# Mutating a helical minibinder against a DUF370 protein

A lone tryptophan, in a loop near the target's C terminus, marks a binding site otherwise rich in isoleucines and dotted with charged residues. The target is a DUF370 domain-containing protein from a Syntrophomonadaceae bacterium, and the binder is a 94-residue minibinder that meets it with helices 1 and 3. All structures and outcomes here are computed predictions, and none has been measured.

Target sequence: MFLHLGSDNMITTDQIIAIINIDEIVNKSIQDIIDIGIVEKKVNQIVPKDKAKSLIITTDRIFLSPISSATLLKRAKQSHEGGNYDTSGKWI

Starting binder: SEEEEVEAFLESMKERFERFLRFMKRLLKRRAKGKSAEEIEAVIEEALEIVDDYLERARERSGGNLETLIDEFFKENAKVAEKLLKHMADFLEQ

In silico complex, binder last:
Amino acid sequence: MFLHLGSDNMITTDQIIAIINIDEIVNKSIQDIIDIGIVEKKVNQIVPKDKAKSLIITTDRIFLSPISSATLLKRAKQSHEGGNYDTSGKWI
Amino acid sequence: SEEEEVEAFLESMKERFERFLRFMKRLLKRRAKGKSAEEIEAVIEEALEIVDDYLERARERSGGNLETLIDEFFKENAKVAEKLLKHMADFLEQ
Repeated sequence: MFLHLGSDNMITTDQIIAIINIDEIVNKSIQDIIDIGIVEKKVNQIVPKDKAKSLIITTDRIFLSPISSATLLKRAKQSHEGGNYDTSGKWI
Repeated sequence: SEEEEVEAFLESMKERFERFLRFMKRLLKRRAKGKSAEEIEAVIEEALEIVDDYLERARERSGGNLETLIDEFFKENAKVAEKLLKHMADFLEQ
């Protein structure tokens, strides 16, 4: 099951840790970790940092996306409710 | 049972956070000049405690209801992730 993050960037929803709103000023600690991740080539900048609306944390990398956190969360919940999740509590 | 489904969801979430923290540990090892391996392990163990506290609170707030737990996760995990990032950034500033 996939979530589209912008352009040709898609991830599987089972990798998602958090989708964070960065459309506003983020605290220094978050900015520092993003900057380190960029230097270490562990941040996929779908758009430049100053154009990004959301920060998507996954199990092994971080994405900077032009799509808002609210939109991405809505898509992720709709995919879950759309029959990709069984009653046993497991992602399909 | 729904309680088993809740526990399975929580276990899946814990596994995801553990993988993320292993990823973060690798970043810390490359950037935490002047920090020992023991100090890095300690900060990761502290981060794991933050995750465990969050998941336990989410279990309690869900009241054993899976839909409530999933909704809580989508609403609150950003705050938990921010707390984890702050914890590790504070470590690097020391």

## K86F

Binder K86, on helix 3, rests against target S29. Phenylalanine scores about the same and is not kept. It meets the same serine, which probably offers a ring little to bury against.

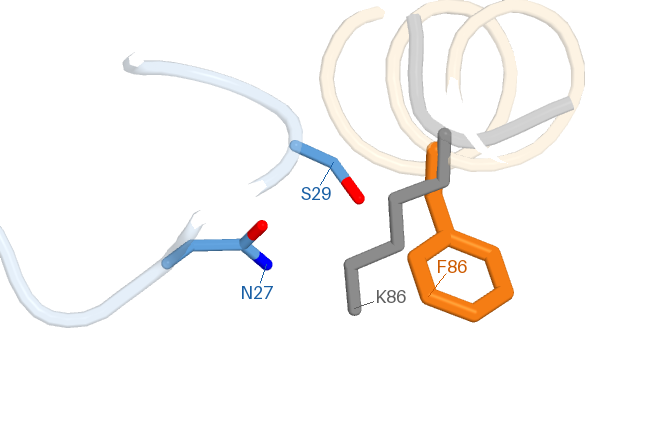
K86F beside target N27 and S29, with the old side chain in gray, the new one in orange and target residues in blue. These views use one predicted model apiece and draw its polar contacts as dashes; only those that persist from model to model count as bonds in the text.

## D71N

Binder D71, on helix 3, forms a salt bridge with target K77. Computed binding holds level with asparagine, so D71 stays. The neutral amide only grazes K77, suggesting that the charge pair contributes little.

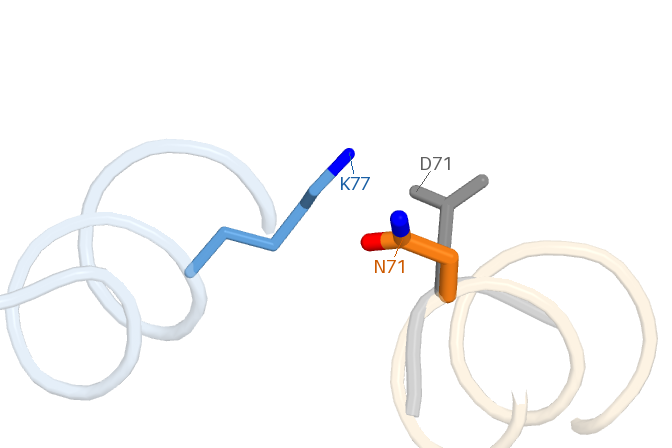
D71N with target K77.

## F74M

On helix 3, binder F74 lies against target A76, K77 and W91. Methionine makes no real difference in silico and is set aside. Of those contacts it retains only W91, so the others may be dispensable here.

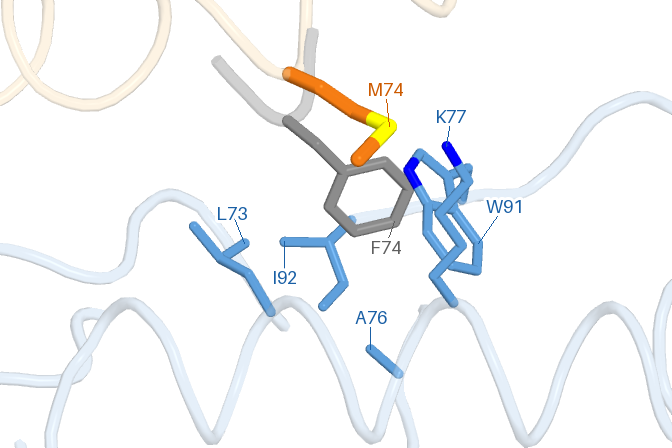
F74M among target L73, A76, K77, W91 and I92.

## F23Y and E82A

Binder F23, on helix 1, contacts target K42, D60, R61 and I62, while E82 on helix 3 meets target I20 and I30. The variant scores below the start and is dropped.

Y23 keeps only K42, and A82 hardly reaches I30. A poorly accommodated hydroxyl, the shortened side chain at 82, or both could be responsible.

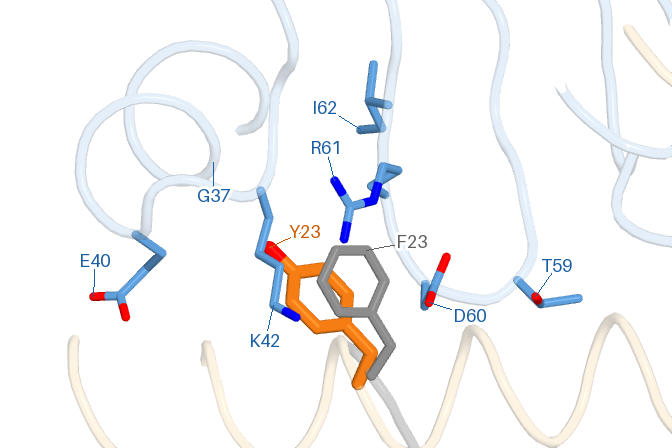
F23Y with nearby target residues, including K42, D60, R61 and I62.

## F17W and L66Q

Binder F17, on helix 1, touches target I17, and binder L66 on helix 3 has no lasting partner. The prediction is essentially unchanged, and neither mutation is kept. W17 still meets I17 and Q66 stays unengaged, so the larger ring apparently finds nothing extra to cover.

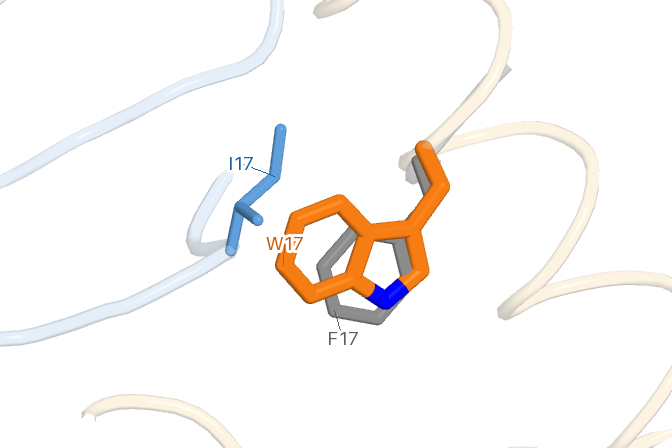
F17W against target I17.

## L66Y and E82Y

Tyrosines replace the binder's unengaged L66 and its E82, which lies on target I20 and I30. Computed binding goes up, making this the best design so far.

Y66 hydrogen-bonds to the backbone of target W91. Y82 bonds to the backbone of target E24 and packs against I25 and I30. Tyrosine plausibly suits these spots because it pairs a nonpolar ring with a hydroxyl that can reach exposed backbone. Both mutations carry forward, though their contributions cannot be separated.

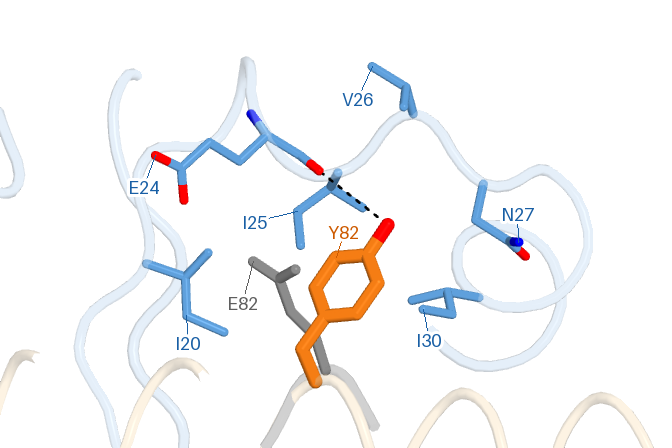
E82Y with surrounding target residues, including I20, E24, I25 and I30.

## R16I, L27A and R31P

All three positions are on helix 1. Binder R16 hydrogen-bonds to the backbone of target T13, D14 and I16. Binder L27 covers target I36, G37 and E40, and R31 also leans on I36 and E40. The variant scores far below the best design so far and is discarded.

No reliable bound arrangement emerges, so there are no new contacts to read. On general grounds, isoleucine cannot replace arginine's hydrogen bonds, alanine removes packing and proline disrupts helices.

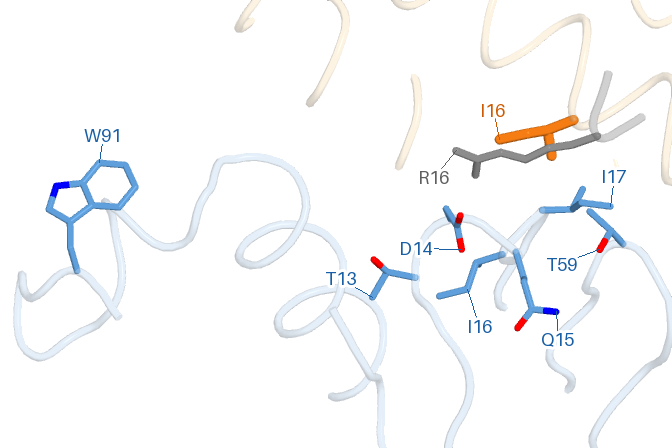
R16I near target residues including T13, D14, I16 and T59.

## F9Y, F17M and L27F

Along helix 1, binder F9 touches target W91, F17 touches target I17, and L27 sits on target I36, G37 and E40. This combination underperforms in silico and is not kept.

Y9 merely brushes target H80, M17 nearly loses I17, and F27 shifts to target I33 and I36. Binder F23 also loses target D60 and R61. Looser packing at several places is the likely cost.

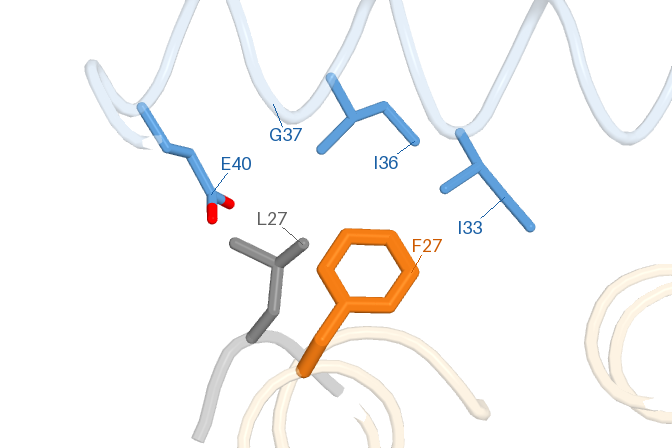
L27F facing target I33, I36, G37 and E40.

## F23M

Binder F23 now contacts target K42, D60 and R61. With methionine, computed binding rises sharply, and M23 joins the two tyrosines in the best design so far.

Its partners are the same, so they alone do not explain the gain. Nearby, binder F20 picks up target I62, and binder L27 trades target I36 and G37 for K42. A flexible, unbranched chain may fit these loop residues better than a rigid ring, letting helix 1 settle.

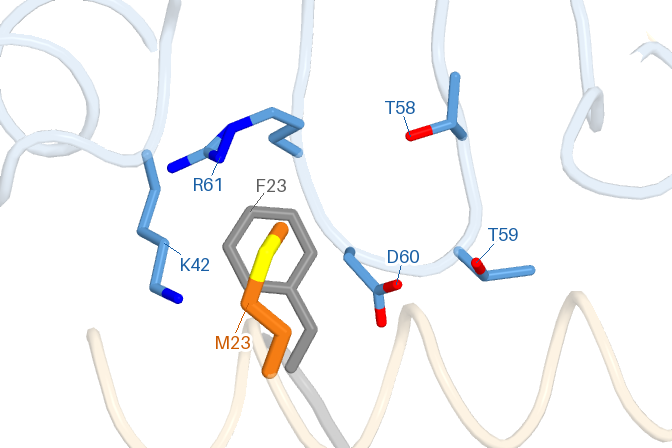
F23M beside target K42, T58, T59, D60 and R61.

## E67R, F73Y and A78L

On helix 3, binder E67 has no stable contact, F73 skims target I16 and I17, and A78 skims target A18, I19 and I20. The set is computed to be strongly unfavorable and is dropped.

Each new residue gains something: R67 hydrogen-bonds to target Y85, Y73 bonds to the backbone of I16, and L78 packs against I20. However, binder F74 loses target I16, I19 and L73. The added bulk may push the helix out of its seat.

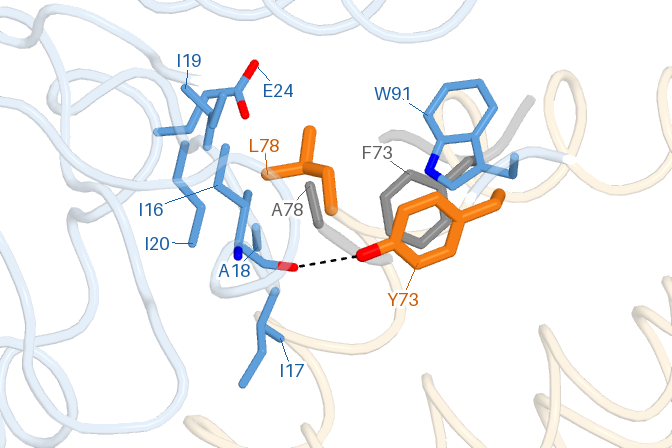
A78L and F73Y with target I16 through I20, E24 and W91.

## R30K

Binder R30, on helix 1, lies against target E40 and forms a salt bridge with it. Lysine scores on a par, and R30 is retained. Both interactions survive, suggesting that either long, positive side chain serves.

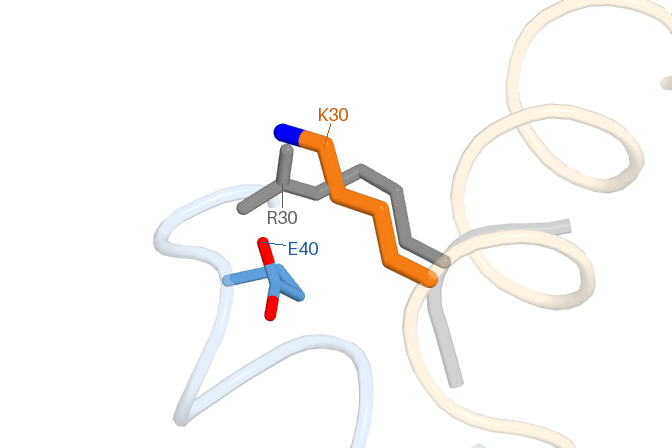
R30K opposite target E40.

## E5S

Early in helix 1, binder E5 makes only glancing contact with target T87. Serine leaves computed binding about where it was and is not adopted. It too just grazes T87, as expected of a peripheral position.

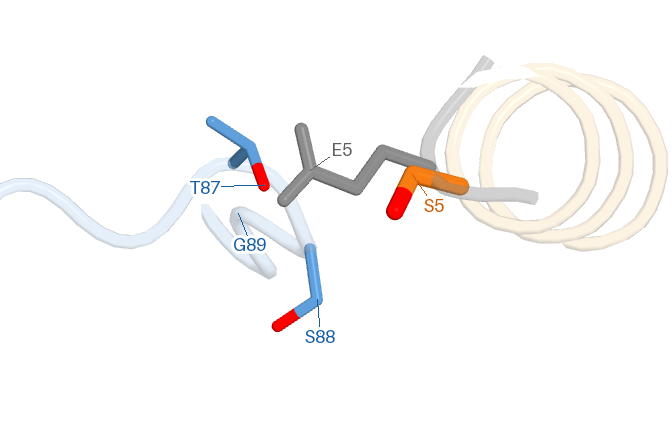
E5S near target T87, S88 and G89.

## S12D, R26W and E93M

Binder S12 and R26, on helix 1, have no persistent partners, while E93 on helix 3 hydrogen-bonds to target S29. The variant outperforms the best design so far in silico, and all three mutations carry forward.

D12 remains unengaged, W26 lies on target E40 and K42, and M93 contacts target S29 and D32. Binder F20 also gains a backbone-to-backbone hydrogen bond with target T59. The nonpolar newcomers probably cover the carbon portions of polar side chains, although no mutation is tested alone.

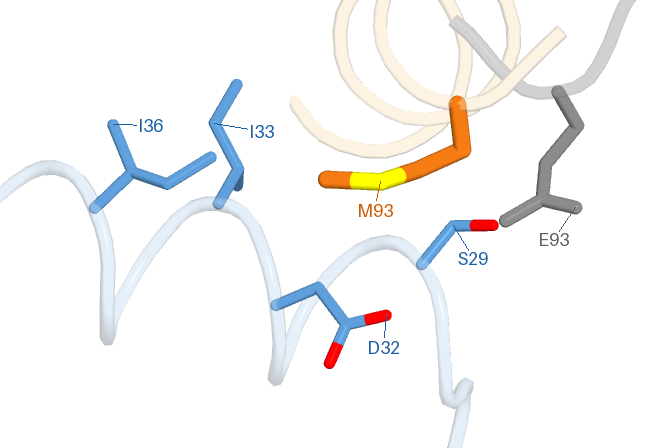
E93M with target S29, D32, I33 and I36.

## M23L

Binder M23 sits against target K42, D60 and R61. Computed binding goes down with leucine, so methionine stays.

L23 loses R61, and the backbone bond between binder F20 and target T59 disappears. Binder M24 and L27 also lose target I33 and I36, respectively. Leucine is similarly sized and nonpolar, which points to its branched shape as the problem.

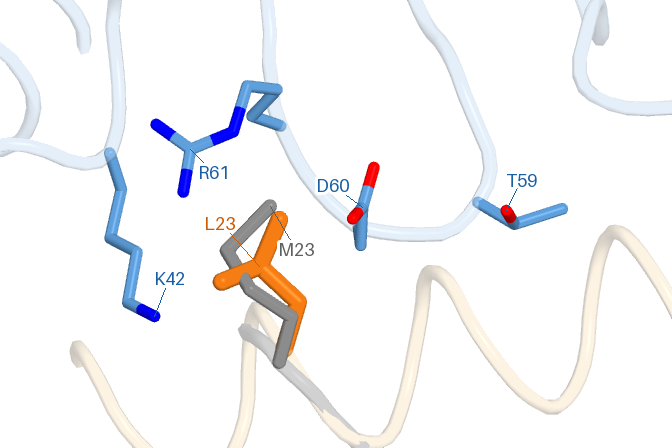
M23L beside target K42, T59, D60 and R61.

## A89L

Binder A89, on helix 3, nestles among target S29, I30 and I33. Leucine scores far below alanine and is rejected.

L89 touches only S29, and contacts loosen even on helix 1, where F20 loses target I62 and L27 loses target I36 and G37. Alanine seems to fill the available space already, so a larger residue would act as a wedge.

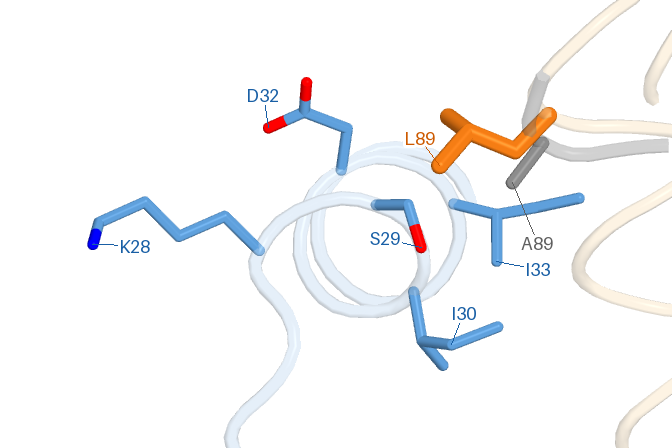
A89L against target K28, S29, I30, D32 and I33.

## R16H, L27Q and L92V

Binder R16 holds the backbone of target T13, D14 and I16, and L27 covers target I36, G37 and E40. Binder L92, on helix 3, meets target I33 and I36. Computed binding falls steeply, and the variant is discarded.

The binder cannot be placed with confidence, leaving the cause uncertain. Histidine lacks arginine's reach, glutamine puts a polar group on a largely nonpolar patch, and valine is shorter than leucine. Both variants that alter R16 also alter L27, so neither position can be singled out.

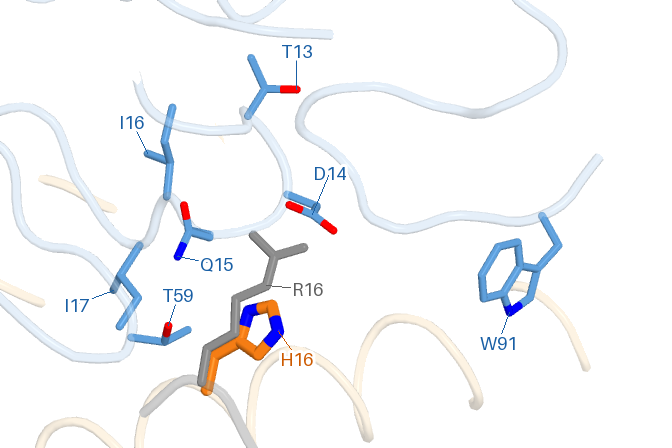
R16H near target residues including T13, D14, I16 and I17.

## F17I, W26R and L27T

Binder F17 contacts target I17, W26 covers target E40 and K42, and L27 rests on target I36, G37 and E40. These mutations underperform by a wide margin in silico and are not kept.

The new isoleucine still meets target I17, but R26 disengages and T27 keeps only E40. Binder M23 also loses target D60 and R61. Reduced nonpolar coverage along helix 1 is a plausible cause.

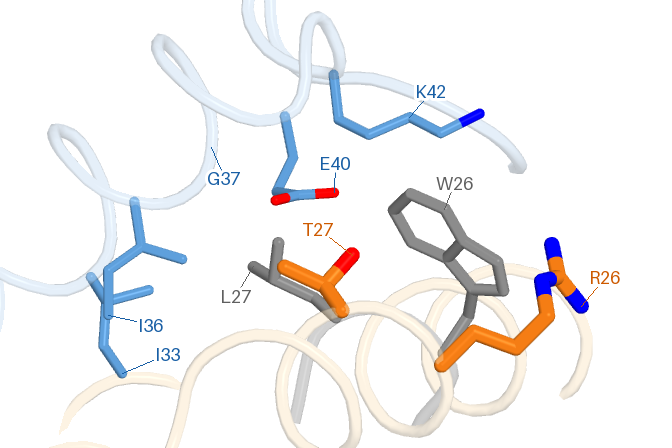
L27T and W26R facing target I33, I36, G37, E40 and K42.

## E67L, K86D and D90M

On helix 3, binder E67 is unengaged, K86 now touches target I30, and D90 hydrogen-bonds to target S29. The variant is computed to be much less favorable and is dropped.

L67 finds no partner, D86 hydrogen-bonds to target N27, and M90 scarcely reaches S29. Binder Y82 loses target I25, while binder F20 loses target I62 and its backbone bond to T59. The new hydrogen bond apparently cannot offset these losses.

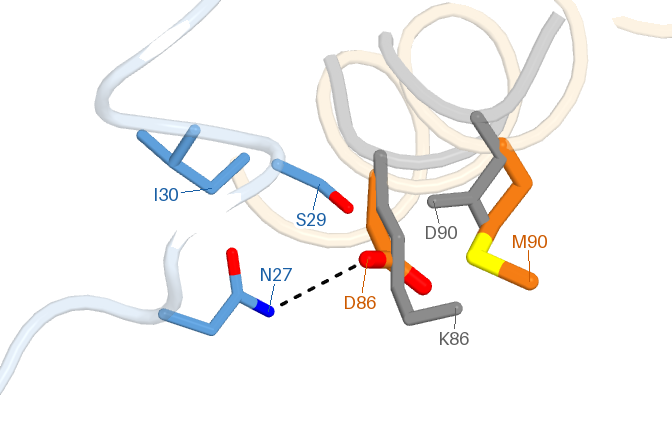
K86D and D90M with target N27, S29 and I30.

## What this target wants from a binder

The overall best design carries S12D, F23M, R26W, L66Y, E82Y and E93M. It scores far above the start, and its interface is predicted with confidence.

Final binder: SEEEEVEAFLEDMKERFERFLRMMKWLLKRRAKGKSAEEIEAVIEEALEIVDDYLERARERSGGNYETLIDEFFKENAKVAYKLLKHMADFLMQ

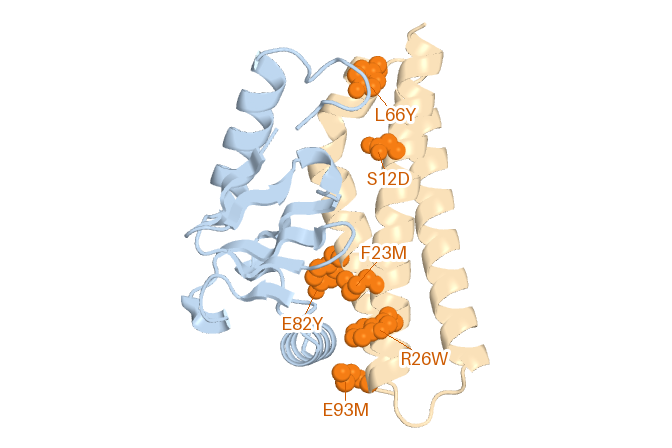
The final complex, with the target in pale blue, the binder in pale orange and side chains that differ from the start as orange spheres.

On binder helix 1, the predictions most clearly favor flexible methionine at 23, against target K42, D60 and R61. The favored design also has R16 bonding to target backbone, F17 and F20 over target I17, and nonpolar W26 and L27 around target E40. That glutamate pairs with binder R31 and with either arginine or lysine at 30.

On helix 3, the predictions favor small alanine at 89, with Y82, L85 and L92 covering target isoleucines and M93 lying on target S29 and D32. Binder N77 bonds to the backbone of target I17, and F74 joins F9 of helix 1 on target W91. Support for the tyrosines, W26 and M93 comes only from combined mutations, and the tyrosine hydrogen bonds do not persist in the final model.

The predictions argue against bulk at 89 and against leucine or a ring at 23. Less directly, they disfavor replacing R16 and L27, or crowding positions 73 and 78, where new contacts come with lost packing nearby.